# Fitting a minibinder to a Fis family transcriptional regulator

A tryptophan on a β-strand was the landmark of this site on a Fis family transcriptional regulator from Alteromonadaceae. Every structure and binding effect described here was predicted by computer, not measured.

Target sequence: MNKTTAKLEKNLINALTLACEEFKRWDIGFDWLTHTVSHNRFPDSLVVSCVFVTQTQMQQVLSDSLDVRMRKEIQTRLLKAGIRPKDIRRNVRMDNEEACMAQDGGNWEARLERFRG

Starting binder: MSYTSERVRVELSNKGYAILVMTAVRPGSEPDDYIARYLPVKVDTRGLSVREAAARVKRAAEEKLARSGLSPEVKRRLLKAIREAEPKLVEYQ

Structure prediction before any mutation:
Amino acid sequence: MNKTTAKLEKNLINALTLACEEFKRWDIGFDWLTHTVSHNRFPDSLVVSCVFVTQTQMQQVLSDSLDVRMRKEIQTRLLKAGIRPKDIRRNVRMDNEEACMAQDGGNWEARLERFRG
Amino acid sequence: MSYTSERVRVELSNKGYAILVMTAVRPGSEPDDYIARYLPVKVDTRGLSVREAAARVKRAAEEKLARSGLSPEVKRRLLKAIREAEPKLVEYQ
Repeated sequence: MNKTTAKLEKNLINALTLACEEFKRWDIGFDWLTHTVSHNRFPDSLVVSCVFVTQTQMQQVLSDSLDVRMRKEIQTRLLKAGIRPKDIRRNVRMDNEEACMAQDGGNWEARLERFRG
Repeated sequence: MSYTSERVRVELSNKGYAILVMTAVRPGSEPDDYIARYLPVKVDTRGLSVREAAARVKRAAEEKLARSGLSPEVKRRLLKAIREAEPKLVEYQ
């Protein structure tokens, strides 16, 4: 990890902090977000998981195409941070707490490893 | 699968929410892989000193973690990190 990579990491965290606050203000059932990075393929390895409280709330967001807006918000903030993924659709997932409980017993660490880029 | 070295930042964002940014490192690659979790907690800080605001944010974060689906071991590490963190609210505001 060199100084340039550390600076990009700081910028990434700041960008996603702002996106997180924005999505919470939309009042759409958004709960929290997380990201993982495998540094040998950054930025293509970046995975942002936007987590909703319920499956129903997530499905409503998808039905209203608000996920497109969420991906655009993240993309815009990443670009301002100097991070240019090839295809933002591959970097951003929508997920929910109910799915994690049903499929992984609430173990987000295990679940996120399956979806790591 | 073990993430270690929990670090917690508490950031006041635009009015009404503080964002906990919690990072943990997974050793075994170079550079190490990591996970960052961004947990918004709703906190009214109007009229509070920076010290009072930080204390309220920490309590709200502890309550949100208690209700979360995170594993007990992850919760224990994050609660410890939250209690030990110097709040950046003072420097960021």

That tryptophan, target Trp32, met the third strand of the 93-residue binder, which paired backbone to backbone with target Leu33 and His35. Alongside ran a target helix bearing Ile13, Thr17, Cys20, Glu21 and Lys24. All mutations were in the binder, and each mutant was compared with the reference, the best design up to that point.

## 1. I19Y/P40Q

Ile19, on the second strand, rested against target Thr17, Cys20 and Glu21, while third-strand Pro40 nestled among target Cys20, Lys24, Asp31 and Trp32. The mutant came out far behind in the prediction. It could not be placed reliably on the target, leaving no contacts to explain the result.

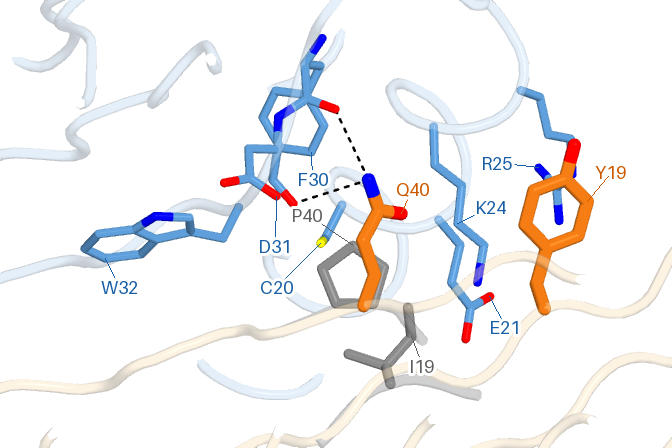
P40Q and I19Y, with old side chains gray, new ones orange, and target residues including Cys20, Glu21, Lys24 and Trp32 blue. Here and below, any dashes link polar atoms that lie close in one sampled model; the text goes by what most predictions agree on, which may be fewer bonds.

## 2. E11V/K64R

First-strand Glu11 grazed target Asn14 and Thr17. Lys64, on the first helix, formed a salt bridge with target Asp31 near the like charge of target Lys24. The predicted effect was positive, and this mutant became the reference. Val11 packed against Thr17, and Arg64 kept the bridge without the close approach to Lys24. Either better packing or reduced repulsion could have helped.

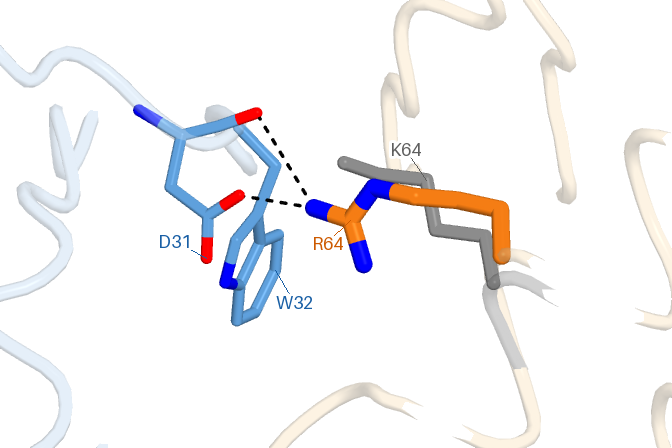
K64R beside target Asp31 and Trp32.

## 3. S2Y/P31L

Of these loop residues, Ser2 had no lasting target contact and Pro31 leaned on target His39. The predicted effect was strongly negative. The binder shifted, Tyr2 only brushed target Trp32, Thr34 and Trp108, and Leu31 found no steady partner. Proline's rigidity may have supported the loop, though its role was not isolated.

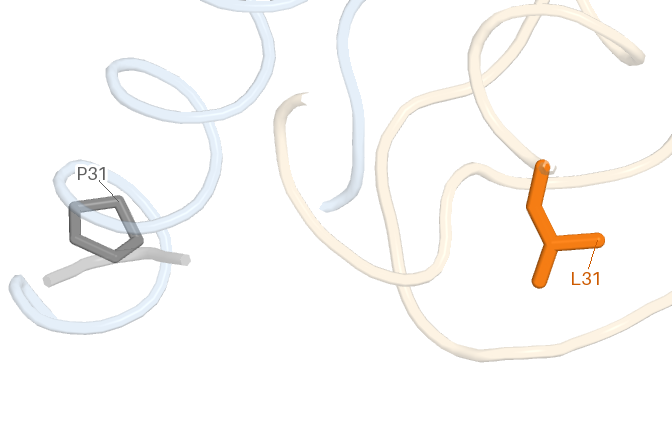
P31L, with the old binder laid onto the new pose and no target residue near enough to draw.

## 4. I19Y

Ile19 still lay against target Thr17, Cys20 and Glu21. Changing it alone put the design behind in the prediction. Tyr19 kept those neighbors and hydrogen-bonded to the Glu21 backbone, but binder Val11 lost target Thr17 and binder Pro40 lost target Asp31. Despite gains elsewhere, the larger ring may have disturbed nearby packing.

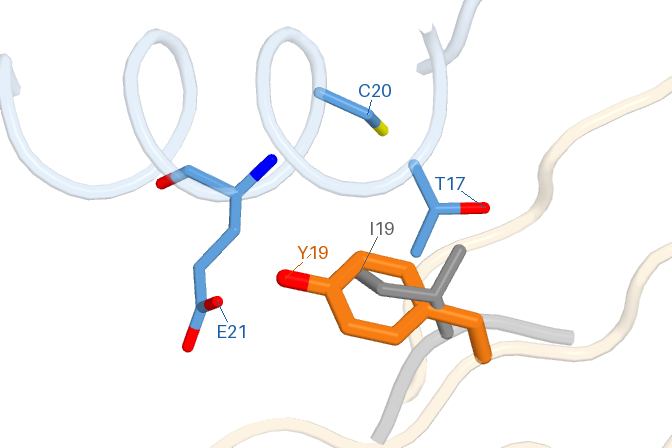
I19Y against target Thr17, Cys20 and Glu21.

## 5. S29K

Ser29 sat in a loop without a steady target partner. This mutant came out far ahead in the prediction and became the reference. Lys29 only skimmed target Glu113, but the binder moved, and its Arg9 gained packing against target Thr17 and Leu18 and a salt bridge to target Glu21. The benefit probably owed more to this repositioning than to the lysine's own contact.

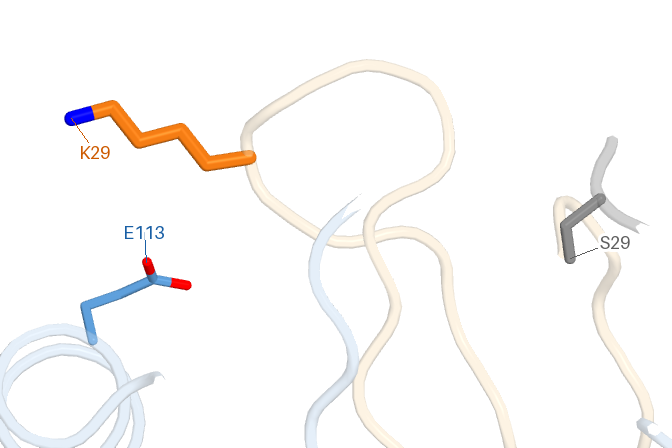
S29K near target Glu113, with the old binder laid onto the new pose.

## 6. R7E/G28Y

First-strand Arg7 touched target Ile13 and hydrogen-bonded to target Asn14, while loop residue Gly28 grazed target Arg116. The predicted effect was neutral, so the reference stayed. Glu7 disengaged, whereas Tyr28 lay against target Thr36, Glu109 and Arg116, hydrogen-bonding to the Glu109 backbone and target Glu113. A gain and a loss may have cancelled.

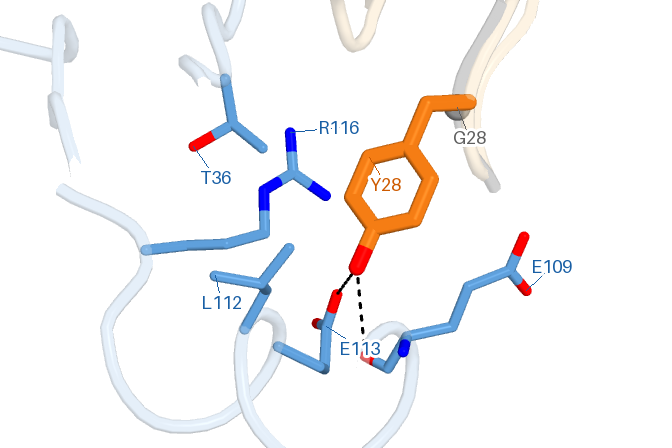
G28Y among target Thr36, Glu109, Leu112, Glu113 and Arg116.

## 7. D32P/V41L

Loop residue Asp32 rested on target His39, and third-strand Val41 just reached target Lys24. The pair fell behind in the prediction. Pro32 scarcely met His39, Leu41 had no stable contact, and a shift pulled binder Arg9 off the target helix. Proline's restricted backbone may have suited this loop poorly, but leucine could also have contributed.

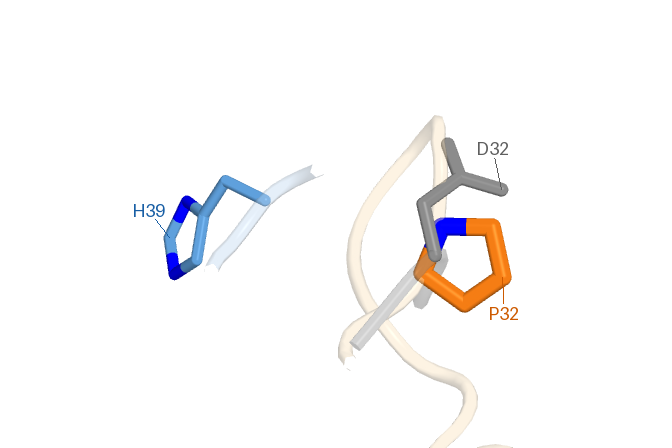
D32P beside target His39.

## 8. R37S

Third-strand Arg37 lay against target Trp32 and formed a salt bridge with target Glu109. Here the predicted effect was large and negative. Ser37 still touched Trp32, but the bridge vanished and the binder shifted, separating its Arg9 from target Thr17, Leu18 and Glu21. That wider rearrangement may have accounted for the cost.

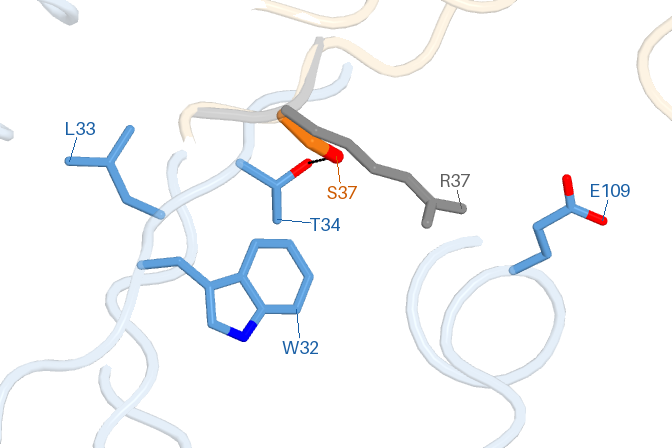
R37S with target Trp32, Leu33, Thr34 and Glu109.

## 9. R37A

The same Arg37, partner to target Trp32 and Glu109, became alanine. The mutant came out about level in the prediction and was not kept. Ala37 retained Trp32 and gave up the bridge without moving the binder. The bridge therefore seemed dispensable, although the contacts did not explain why only serine changed the pose.

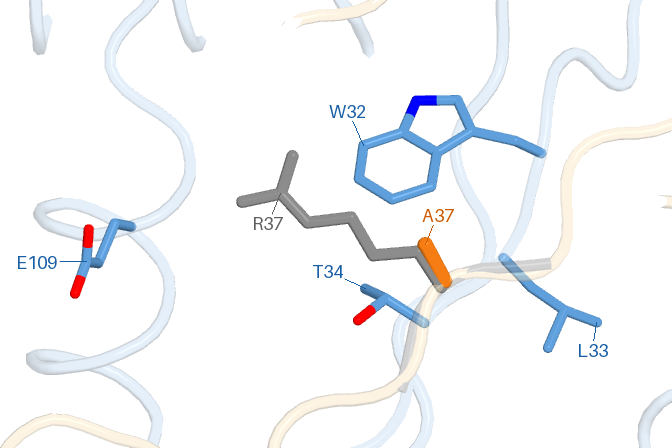
R37A with target Trp32, Leu33, Thr34 and Glu109.

## 10. Y3H/Y38N

Loop residue Tyr3 had no steady contact. Third-strand Tyr38 spanned the target's helix (Ile13, Leu16, Thr17, Cys20) and strand (Leu33 to His35). The prediction showed little change, and the reference stood. Asn38 covered less surface but kept the backbone pairing with Leu33 and hydrogen-bonded to Thr17, while His3 brushed target Met1 and Glu9. New contacts may have offset the missing ring.

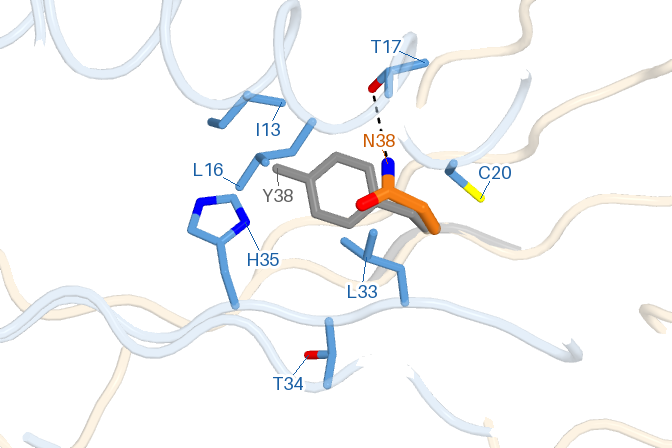
Y38N among target residues including Ile13, Thr17, Cys20, Leu33 and His35.

## 11. I19Q/Y92S

Ile19 now packed against target Glu21 and Arg25. Tyr92, in the terminal loop, hydrogen-bonded to the former and touched the latter. The prediction placed this mutant far behind. The binder shifted, Gln19 met target Thr17 and Cys20, and Ser92 kept only the Glu21 bond. Lost packing around Arg25 and the disengagement of binder Arg9 were plausible causes.

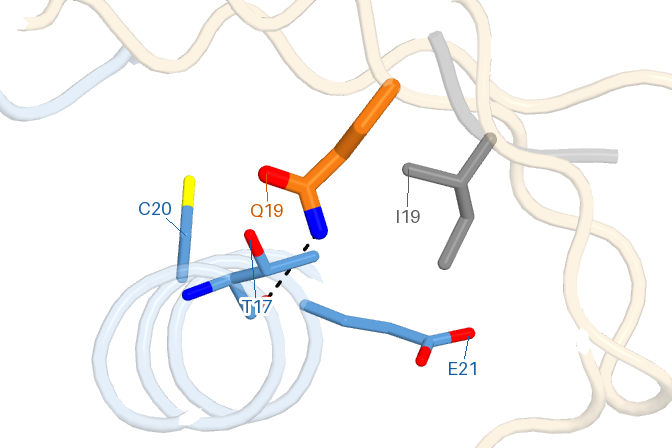
I19Q near target Thr17, Cys20 and Glu21, with the old binder laid onto the new pose.

## 12. Y3H/A36G

Tyr3 lacked a steady partner, while third-strand Ala36 used its backbone to bond with target Thr34 and His35 and also packed against His35. The predicted effect was positive, making this the reference. His3 touched target Met1 and hydrogen-bonded to target Glu9. Gly36 kept the backbone bonds, and binder Asp32 gained backbone pairing with target His39. The histidine's bond, closer strand pairing without the methyl group, or both may have helped.

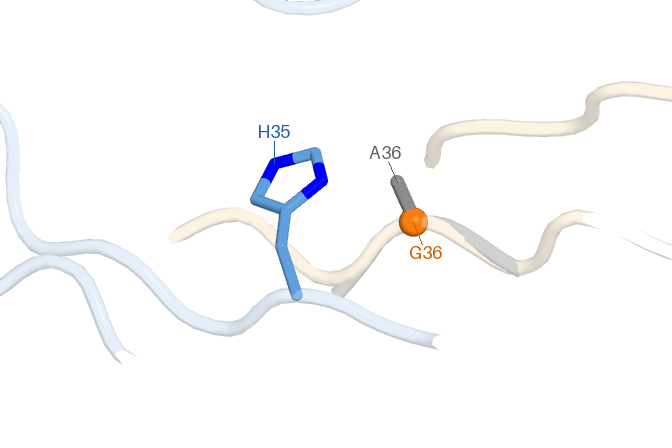
A36G beside target His35.

## 13. R9D/K42E

First-strand Arg9 lay across target Thr17 and Leu18 and paired with target Glu21. Third-strand Lys42 contacted target Lys24 and Arg25 and formed a salt bridge with target Asp27. The predicted effect was heavily negative. Asp9 lost contact, and Glu42 retained only Lys24. Both salt bridges disappeared, probably because acidic side chains now faced acidic partners.

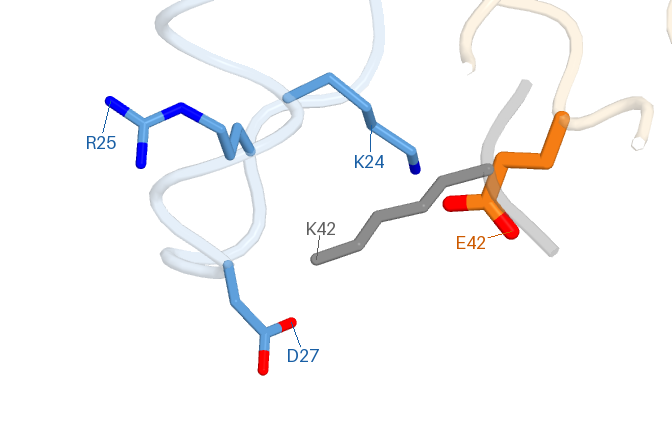
K42E with target Lys24, Arg25 and Asp27.

## 14. D33E/V41L

On the third strand, Asp33 hydrogen-bonded to target Ser38 and formed a salt bridge with target Arg116, while Val41 grazed target Lys24. This design landed far behind in the prediction. Glu33 kept the bridge but lost the Ser38 bond, Leu41 made no lasting contact, and the binder shifted. Both V41L mutants thus moved and fared worse, casting suspicion on leucine without isolating it.

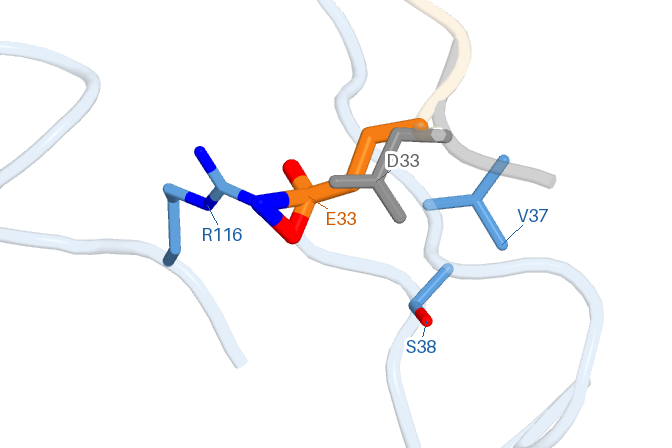
D33E with target Val37, Ser38 and Arg116.

## 15. R9L/Y34T

Arg9 engaged target Thr17, Leu18 and Glu21. Third-strand Tyr34 touched target Met1 and His39 and paired with the backbone of target Val37. A large negative effect was predicted. Leu9 found no steady partner, while Thr34 kept the pairing and hydrogen-bonded to target Glu9 and His39 but lost Met1. Those bonds apparently could not make up for the missing contacts.

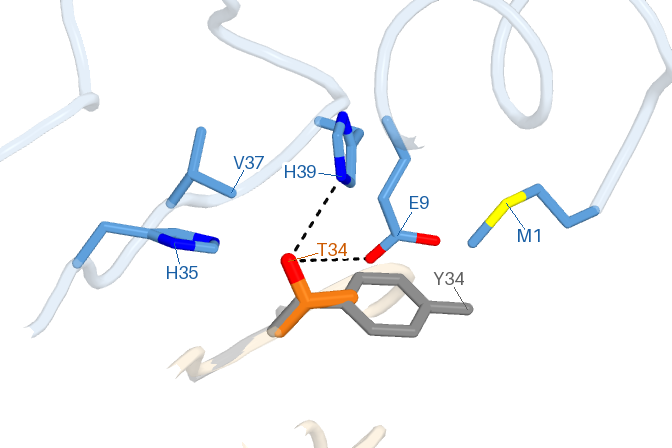
Y34T among target Met1, Glu9, His35, Val37 and His39.

## 16. D32Y

Loop residue Asp32 touched target His39 and Asn40 and paired with the His39 backbone. The mutant drew roughly level in the prediction, leaving the reference unchanged. Tyr32 preserved the pairing and the Asn40 contact, suggesting that the backbone mattered more here than the side chain.

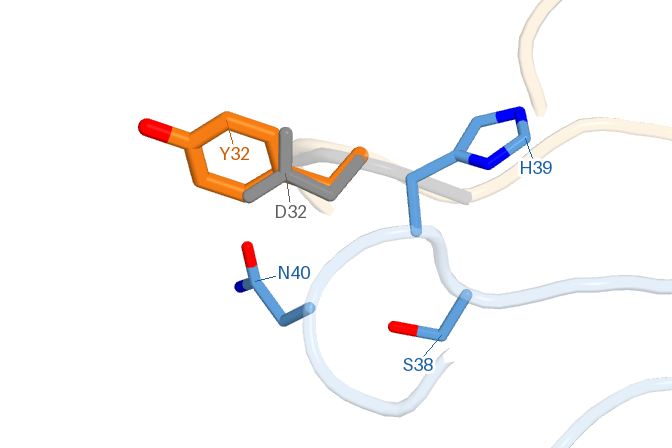
D32Y beside target Ser38, His39 and Asn40.

## The resulting design and the target's preferences

Mutant 12, carrying Y3H/E11V/S29K/A36G/K64R, was the best overall. It came out far ahead of the start in the prediction, with a confidently modelled interface.

Final binder: MSHTSERVRVVLSNKGYAILVMTAVRPGKEPDDYIGRYLPVKVDTRGLSVREAAARVKRAAEERLARSGLSPEVKRRLLKAIREAEPKLVEYQ

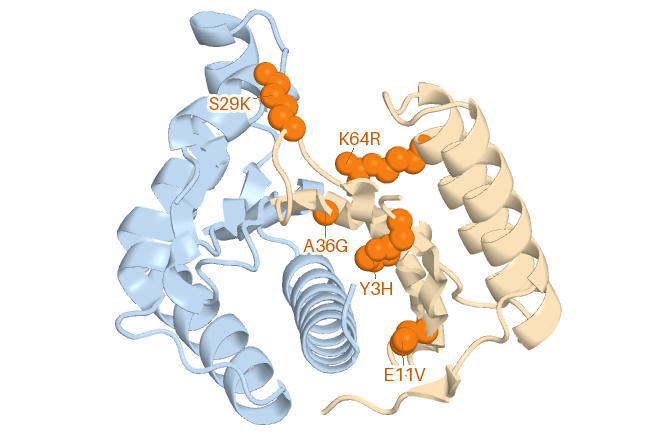
The whole final complex, with the target pale blue, the binder pale orange, and side chains that differ from the start as orange spheres.

The predictions favored a binder whose backbone at positions 32, 34, 36 and 38 paired with the target from His39 to Leu33. Some side chains along this stretch could vary: aspartate or tyrosine served at binder position 32, and arginine or alanine at 37, against target Trp32. Binder Tyr38 and Pro40 packed between the target's strand and helix, although Asn38 was tolerated alongside His3.

Around that strand, the favored design matched charges, placing binder Arg9 at target Glu21, Lys42 at target Asp27, Arg64 at target Asp31 and Asp33 at target Arg116. It set branched hydrophobic side chains at binder positions 11 and 19 against the helix. Lys29 gave the clearest single predicted gain, while His3 and Gly36 were favored together.

The predictions argued directly against tyrosine at binder position 19 and serine at 37. With the weaker evidence of paired mutations, they also discouraged replacing binder Arg9, Pro31, Pro40 or Tyr92, reversing the charge at 42, lengthening Asp33, or introducing proline at 32 or leucine at 41.